# A nanobody against a bacterial CENP-V/GFA domain protein

The starting design is a 120-residue nanobody that sits over a short helix and the neighboring strands of its target, a bacterial CENP-V/GFA domain-containing protein. Every structure and outcome here comes from computation, not experiment.

Target: MTTYTGSCHCGAVRFEVEAEIDHVRVCDCSICSMRGALNVRVPKENLRLLTPWEDLSLYRWGSRTAKDYFCPRCGILPFRLPSDPTPRELREGVRPFDGWAVNVRCLQGIDFDSLPVRRIHGSRIRLEPT

Starting design: QVQLVESGGGVVQPGRSLRLSCAASGFTFSDYPGGWYRQAPGKQRELVASINLDIGLSVYADSVKGRFTISRDNSKNTMYLQMNSLKPEDTAVYYCATTDLGGGRRKRYWGQGTQVTVSS

This is the structural model for those sequences.
Amino acid sequence: MTTYTGSCHCGAVRFEVEAEIDHVRVCDCSICSMRGALNVRVPKENLRLLTPWEDLSLYRWGSRTAKDYFCPRCGILPFRLPSDPTPRELREGVRPFDGWAVNVRCLQGIDFDSLPVRRIHGSRIRLEPT
Amino acid sequence: QVQLVESGGGVVQPGRSLRLSCAASGFTFSDYPGGWYRQAPGKQRELVASINLDIGLSVYADSVKGRFTISRDNSKNTMYLQMNSLKPEDTAVYYCATTDLGGGRRKRYWGQGTQVTVSS
Repeated sequence: MTTYTGSCHCGAVRFEVEAEIDHVRVCDCSICSMRGALNVRVPKENLRLLTPWEDLSLYRWGSRTAKDYFCPRCGILPFRLPSDPTPRELREGVRPFDGWAVNVRCLQGIDFDSLPVRRIHGSRIRLEPT
Repeated sequence: QVQLVESGGGVVQPGRSLRLSCAASGFTFSDYPGGWYRQAPGKQRELVASINLDIGLSVYADSVKGRFTISRDNSKNTMYLQMNSLKPEDTAVYYCATTDLGGGRRKRYWGQGTQVTVSS
């Protein structure tokens, strides 16, 4: 376990993350692809905000269960809570994740370009019509 | 129409406790993060504690960690600050605040403040 210090670009949002970062995740869903984020998943308790919750802005999307927190001053989105699975996804074995997707580009002291990339196909839902 | 009203301030001796209350009307705390801030004479307003009940997480300033606890009672639409082991350096006007984090229309609301004085 390593403690990383993180922030948005302007410094108005600051936080710490405890994680073992051995890879990064890239999701091809519309919002993730637009952001260009390199994410790591961390348990909810492993992210510690150092600045007020009130200094963030929140974007909700999908079924409005995704919670995208960003700095209203500089626009950087350092962490988000992913959407809850749909009932169909639950039946198909998708498990809930109660934790953060953290943009490793916001962390200090990490060479994220040297890490393996895992591609996540969040944009693809292959369901038979019912 | 949004109103925040602080109460519970006063004059206490060092080592004693106080509980501040922030009663809200015109909105529901459970939808918005909230916080307590303080301002001592000649200093800038600073964060004391912040809470986001939607995700169950709180933030504390290092100077109050372990002594102060922020909480919320949604049935009373009230946010609290329990202040234990008070020190003279905790003397300040304490303000509650809440913020609608909504994307394009972010807005913060403040209470009028309550004085806390810690002296012998």

Numbering is sequential along each chain, not by an antibody scheme. The binder's CDR2 gathers around target W53, while CDR1, CDR3 and framework Y37 surround target E54. CDR3 also runs along target D55 to L58. Each step mutates the running best, initially this design.

## CDR1 position 34 and the flanking loops

Step 1. Binder I55 rests against target W53, L81 and W100, and its backbone hydrogen-bonds to target K44. Binder G34 grazes target E54, and binder G56 has no lasting contact. Say whether G34->K, I55->Q and G56->S together raise binding.

Prediction: They don't; they lower it sharply. The variant cannot be placed reliably on the target. Polar glutamine may suit the hydrophobic patch poorly, though replacing either glycine could also strain the backbone.

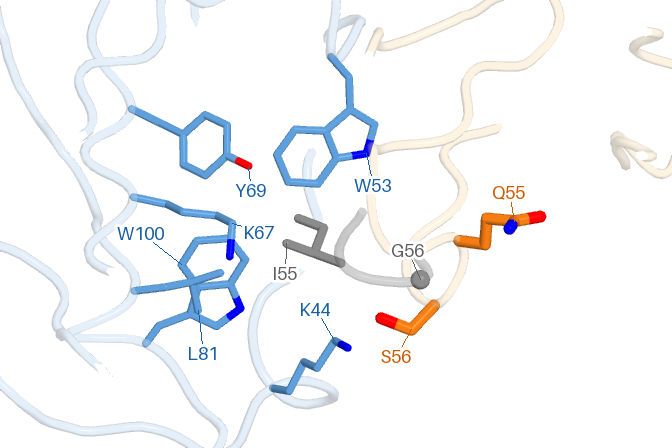
I55->Q and G56->S, laid onto the earlier design's pose near target W53, L81 and W100, with old side chains gray, new ones orange and target residues blue. Dashes in these pictures mark polar contacts in a single prediction; the text counts only contacts that most of the models share.

Step 2. Binder L57 leans on target W53 and W100, while binder G34 just reaches target E54. Does G34->I with L57->G weaken the interaction?

Prediction: Yes, greatly, and no dependable binding mode emerges. Glycine leaves no side chain to cover the tryptophans, a plausible cost that cannot be separated from the change at position 34.

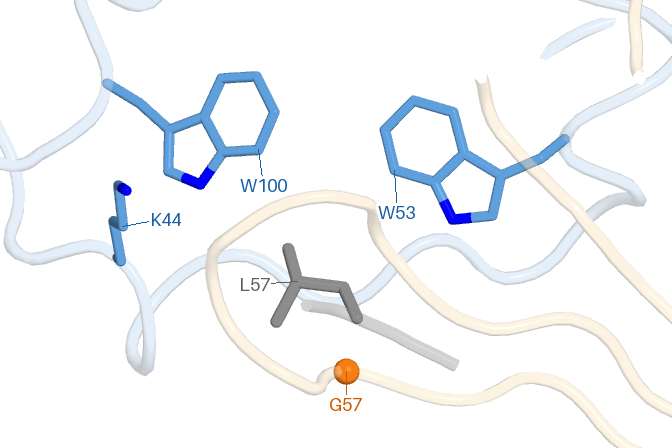
L57->G beside target K44, W53 and W100.

Step 3. Binder R108 lies against target E54, hydrogen-bonds to its backbone and forms a salt bridge with target D55. Binder G34 brushes target E54. Can you tell whether G34->R with R108->I improves affinity?

Prediction: No, affinity drops. Binder R34 still only brushes the target, and I108 makes no stable contact. Binder I55 also loses its bond to target K44, and binder L101 its packing against target S57 and L58. Removing a positive charge beside acidic residues may contribute to the drop.

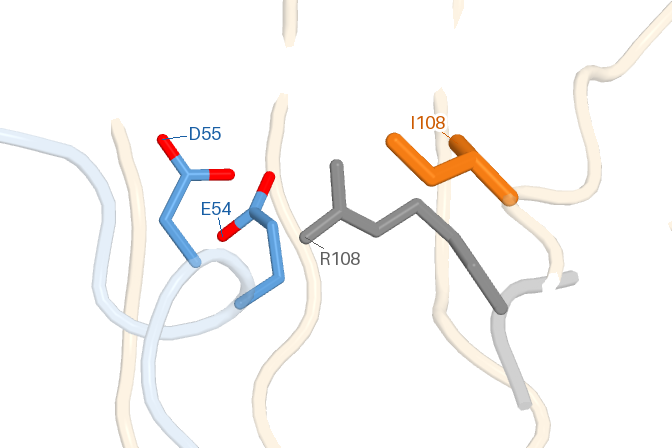
R108->I beside target E54 and D55.

Step 4. Binder N52 touches target W53 and hydrogen-bonds to target Y69; binder G34 skims target E54. Weaker or stronger: the binder with G34->H and N52->L?

Prediction: Much weaker, with no trustworthy placement. Leucine is close to asparagine in size but cannot make its side-chain hydrogen bond. That may matter, as may the added bulk at position 34.

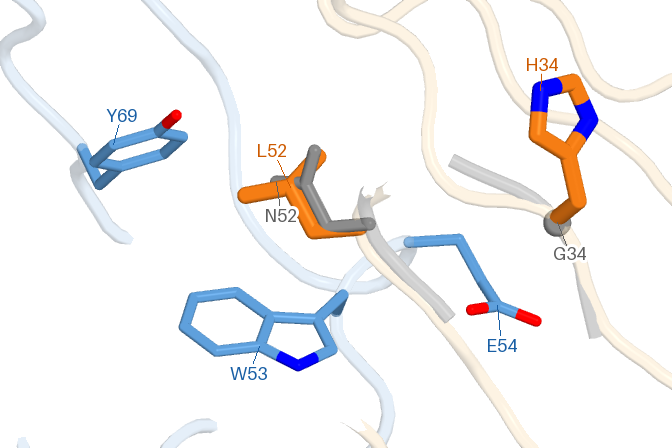
N52->L and G34->H near target W53, E54 and Y69.

## CDR3 and CDR2 around the helix

Step 5. Binder T99 sits against target E54, and binder G102 lightly touches target L58. Would T99->V with G102->H count as an affinity-maturing change?

Prediction: Yes, it matures affinity, and both mutations enter the running best. Binder V99 keeps the contact with target E54, while H102 finds no steady partner. Binder I55 gains packing against target K67, and binder L101 loses it against target L58. Valine swaps threonine's hydroxyl for a methyl and may fit more comfortably, but the contacts do not clearly explain the gain.

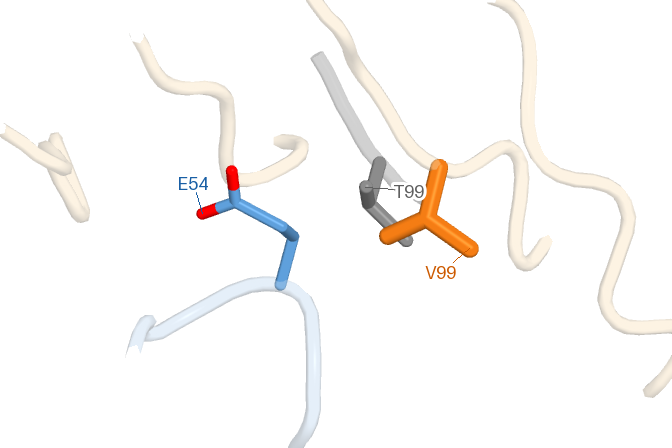
T99->V beside target E54.

Step 6. Binder D54 forms a salt bridge with target R60 and touches target K67. Binder I55 nestles among target W53, K67, Y69, L81 and W100, its backbone bonded to target K44. Say whether D54->E with I55->Y raises binding.

Prediction: It doesn't; binding falls steeply, and the pose becomes uncertain. The negative charge is retained, so size is a likelier problem: glutamate may overreach, or tyrosine may crowd the patch.

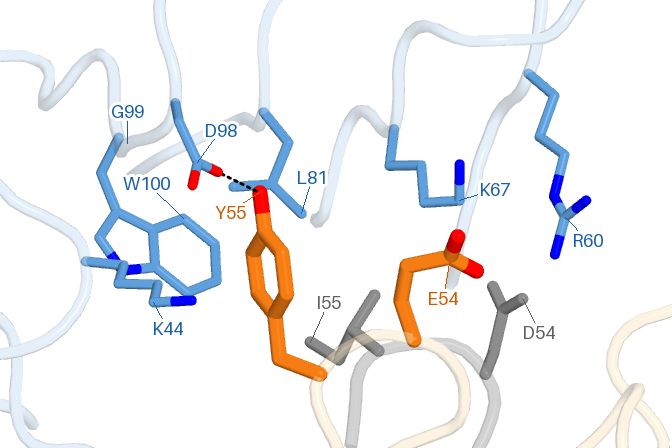
I55->Y and D54->E near target R60, K67, L81 and W100.

Step 7. Binder R106 hydrogen-bonds to target S57 and the backbone of target E54 and L56, and touches target D55 and P72. Binder S58 grazes target W53. Does S58->M with R106->L weaken the interaction?

Prediction: Yes, severely, leaving no reliable pose. Leucine cannot replace arginine's hydrogen bonds, a likely cost, although methionine may add its own.

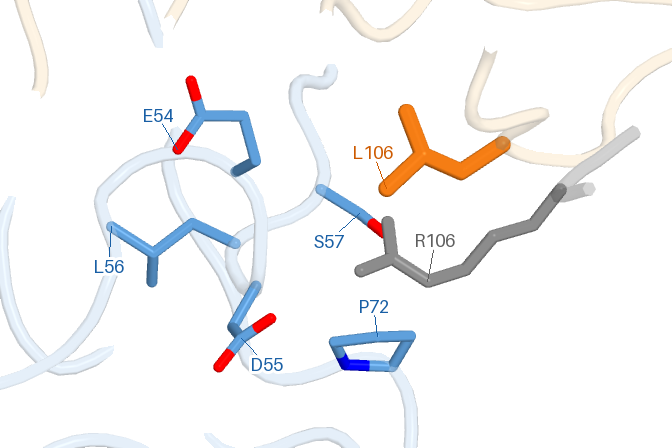
R106->L beside target E54 through S57 and P72.

Step 8. Binder N52 lies against target W53 and bonds to target Y69; binder G34 hardly meets target E54. Can you tell whether G34->Q with N52->Y improves affinity?

Prediction: No, affinity drops a long way, and the complex is poorly defined. A tyrosine ring may be too large for the space beside the target's aromatic residues, though position 34 again clouds the reading.

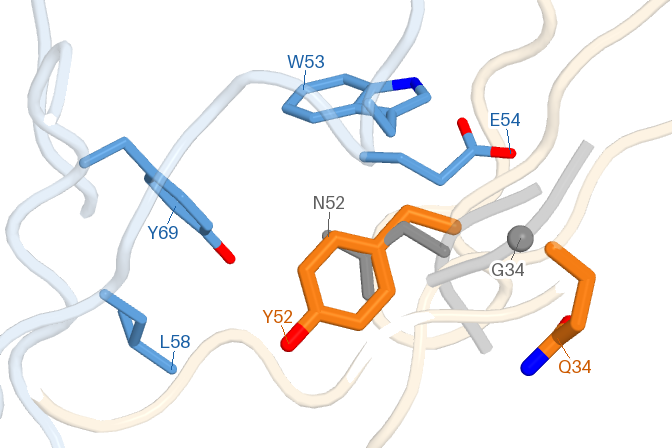
N52->Y and G34->Q near target W53, E54, L58 and Y69.

Step 9. Binder L57 contacts target K44, W53 and W100. Binder R106 engages target E54 through S57 and P72, while binder R108 bonds to target E54's backbone and pairs with target D55. Weaker or stronger: the binder with L57->K, R106->I and R108->H?

Prediction: Far weaker, without a credible pose. Lysine would bring a like charge near target K44, while the target's acidic stretch would lose its arginine partners. Either could be costly.

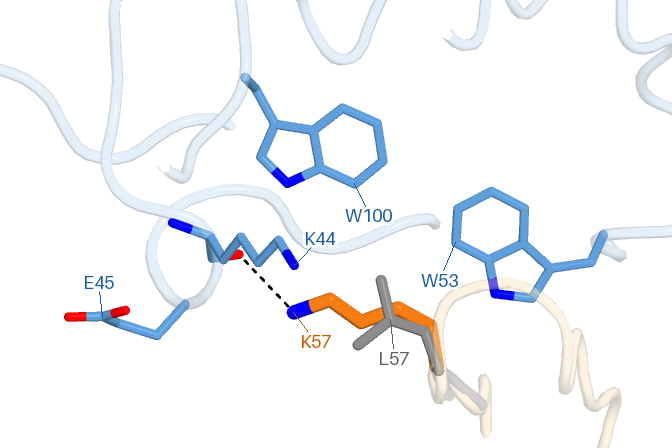
L57->K beside target K44, E45, W53 and W100.

Step 10. Binder P33 rests on target W53 and E54, and binder V59 on target L49 and W53. Binder R106 hydrogen-bonds to target E54, L56 and S57. Would P33->M, V59->Q and R106->S together mature affinity?

Prediction: No, they erode it heavily, and placement is unreliable. Serine is probably too short to reach arginine's partners, but the other mutations may share responsibility.

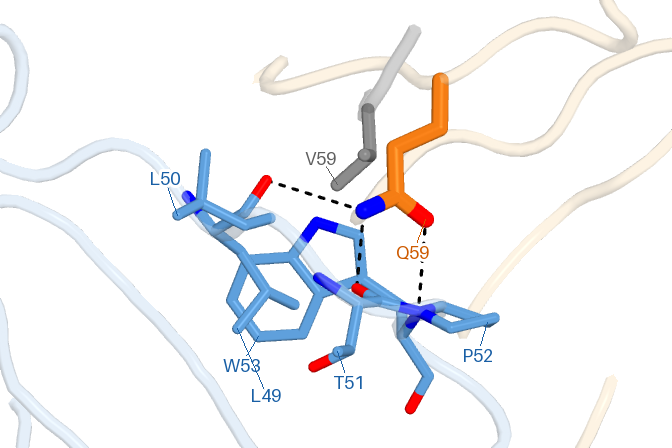
V59->Q beside target L49 through W53.

Step 11. Binder D54 pairs with target R60, while binder I55 and L57 both cover target W53 and W100. Say whether D54->Y, I55->L and L57->N together raise binding.

Prediction: They don't; they lower it greatly, and no convincing pose remains. Losing the salt bridge, reshaping one hydrophobic side chain and making another polar could each disturb CDR2's fit.

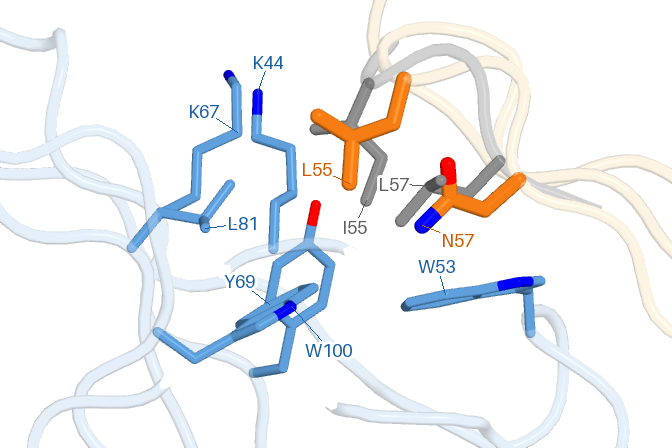
I55->L and L57->N near target W53, L81 and W100.

## The L49 to P52 edge and CDR1

Step 12. Binder V59 lies against target L49 and W53, and binder S58 skims target W53. Does S58->T with V59->N weaken the interaction?

Prediction: Yes, it weakens it. Binder N59 keeps touching target L49 and hydrogen-bonds to the backbone of target L49 and T51. Binder T58 still only skims target W53, which binder S50 now presses against. The added bonds may not repay the cost of stripping water from an amide, or threonine may be unfavorable; the contacts do not decide.

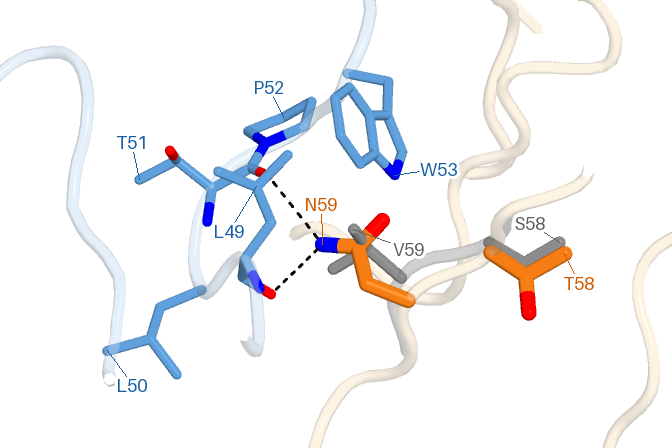
V59->N and S58->T beside target L49 through W53.

Step 13. Binder S50 touches target P52 and hydrogen-bonds to target E54 and the backbone of target W53. Binder R106 bonds to target E54, L56 and S57. Can you tell whether S50->A with R106->H improves affinity?

Prediction: No, affinity plunges, and the pose is uncertain. Alanine lacks serine's hydroxyl and histidine lacks arginine's reach, so both may remove hydrogen bonds around the helix.

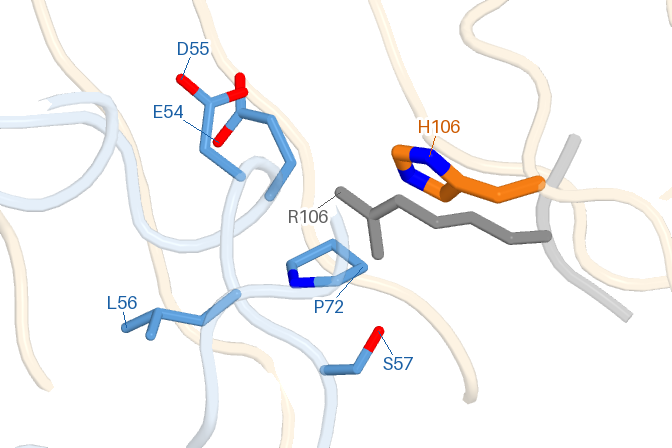
R106->H, laid onto the earlier design's pose, beside target E54 through S57 and P72.

Step 14. Binder Y32 has no lasting target contact, while binder V59 meets target L49 and W53. Weaker or stronger: the binder with Y32->E and V59->N?

Prediction: Stronger, and both mutations join the running best. Binder N59 again bonds to the backbone of target L49 and T51. Binder S50 gains packing against target W53 but loses its bond to target E54. Since V59->N also appears in step 12, the difference appears to lie in gaining E32, avoiding T58, or both. Binder E32 makes no steady contact, so any benefit is probably indirect.

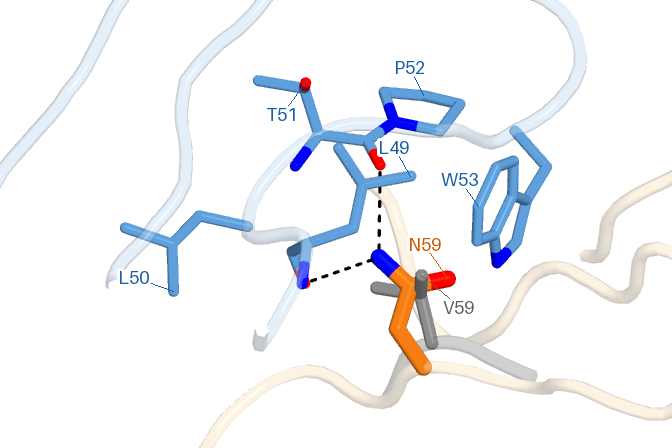
V59->N beside target L49 through W53.

Step 15. Binder P33 sits on target W53 and E54, and binder S58 brushes target W53. Would P33->Y with S58->T count as affinity-maturing?

Prediction: No, it erodes affinity. Binder Y33 keeps proline's contacts, reaches target L56 and Y69, and bonds to the L56 backbone. Binder L57 gains a backbone bond to target W53. However, binder G35 loses its bond to target E54, and binder Y37 and L47 lose packing against target P52 and T51, respectively. The large ring may shift the binder's seating, though T58 is also a suspect.

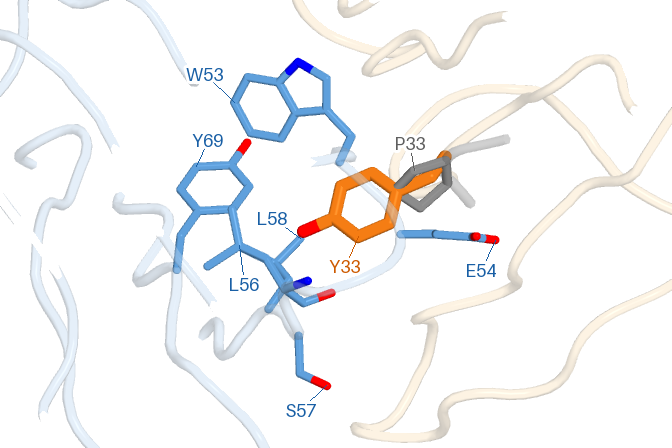
P33->Y beside target W53, E54, L56 and Y69.

Step 16. Binder P33 contacts target W53 and E54, binder N59 bonds to the backbone of target L49 and T51, and binder H102 has no steady partner. Say whether P33->A, N59->V and H102->G together raise binding.

Prediction: They do, and all three are kept. Binder A33 retains proline's contacts, V59 rests against target L49 and T51, and G102 grazes target L58. Binder D31 now meets target L58, binder S50 regains its bond to target E54, and binder L57 adds a backbone bond to target W53. Some packing by binder Y37, L47 and S50 is lost. Alanine may let the loops settle better, but no mutation can be credited alone.

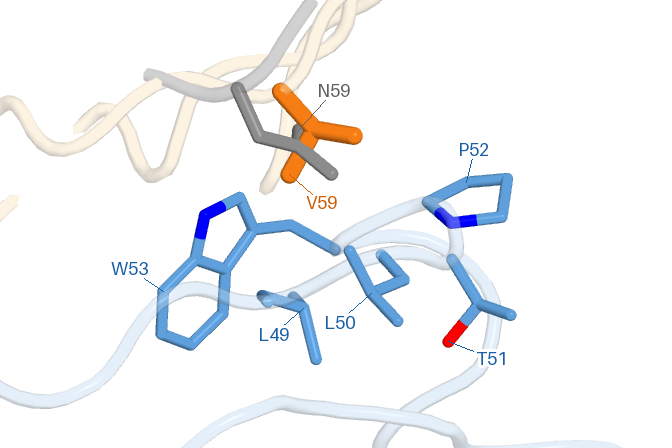
N59->V beside target L49 through W53.

## The whole interface

The step 16 design is the best overall and is predicted to bind far better than the start. Its net mutations are Y32->E, P33->A and T99->V.

Final design: QVQLVESGGGVVQPGRSLRLSCAASGFTFSDEAGGWYRQAPGKQRELVASINLDIGLSVYADSVKGRFTISRDNSKNTMYLQMNSLKPEDTAVYYCATVDLGGGRRKRYWGQGTQVTVSS

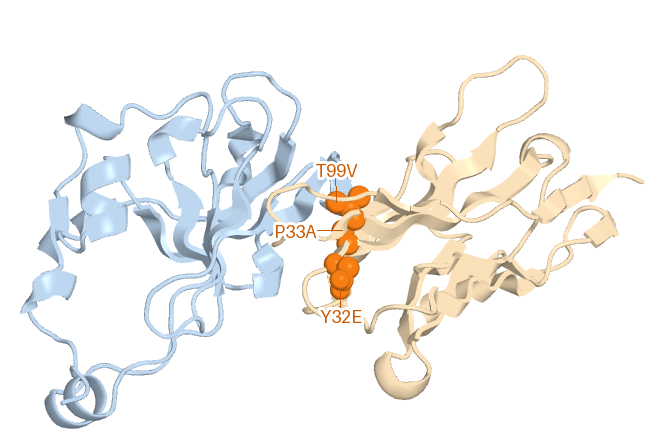
The final complex, with the target pale blue, the binder pale orange and side chains that differ from the start as orange spheres.

Every step combines mutations, so preferences at single positions are inferences. The predictions favor aliphatic side chains at binder 55 and 57 over the hydrophobic patch around target W53, with compact, polar binder N52 bonding to target Y69. They favor hydroxyls at binder Y37 and S50 for target E54, with small nonpolar residues nearby at 33 and 99. In the final model, binder D31 and D54 pair with target R60, the latter also with target K67.

The predictions also favor arginine at binder 106, a long hydrogen-bond donor for the target backbone; every variant replacing it fares far worse. Binder 59 is more permissive, with valine or asparagine appearing in improved designs. The predictions argue against replacing binder G34 or S58, placing bulky rings at 33, 52, 54 or 55, and making 55 or 57 polar. Extra contacts alone do not ensure stronger predicted binding.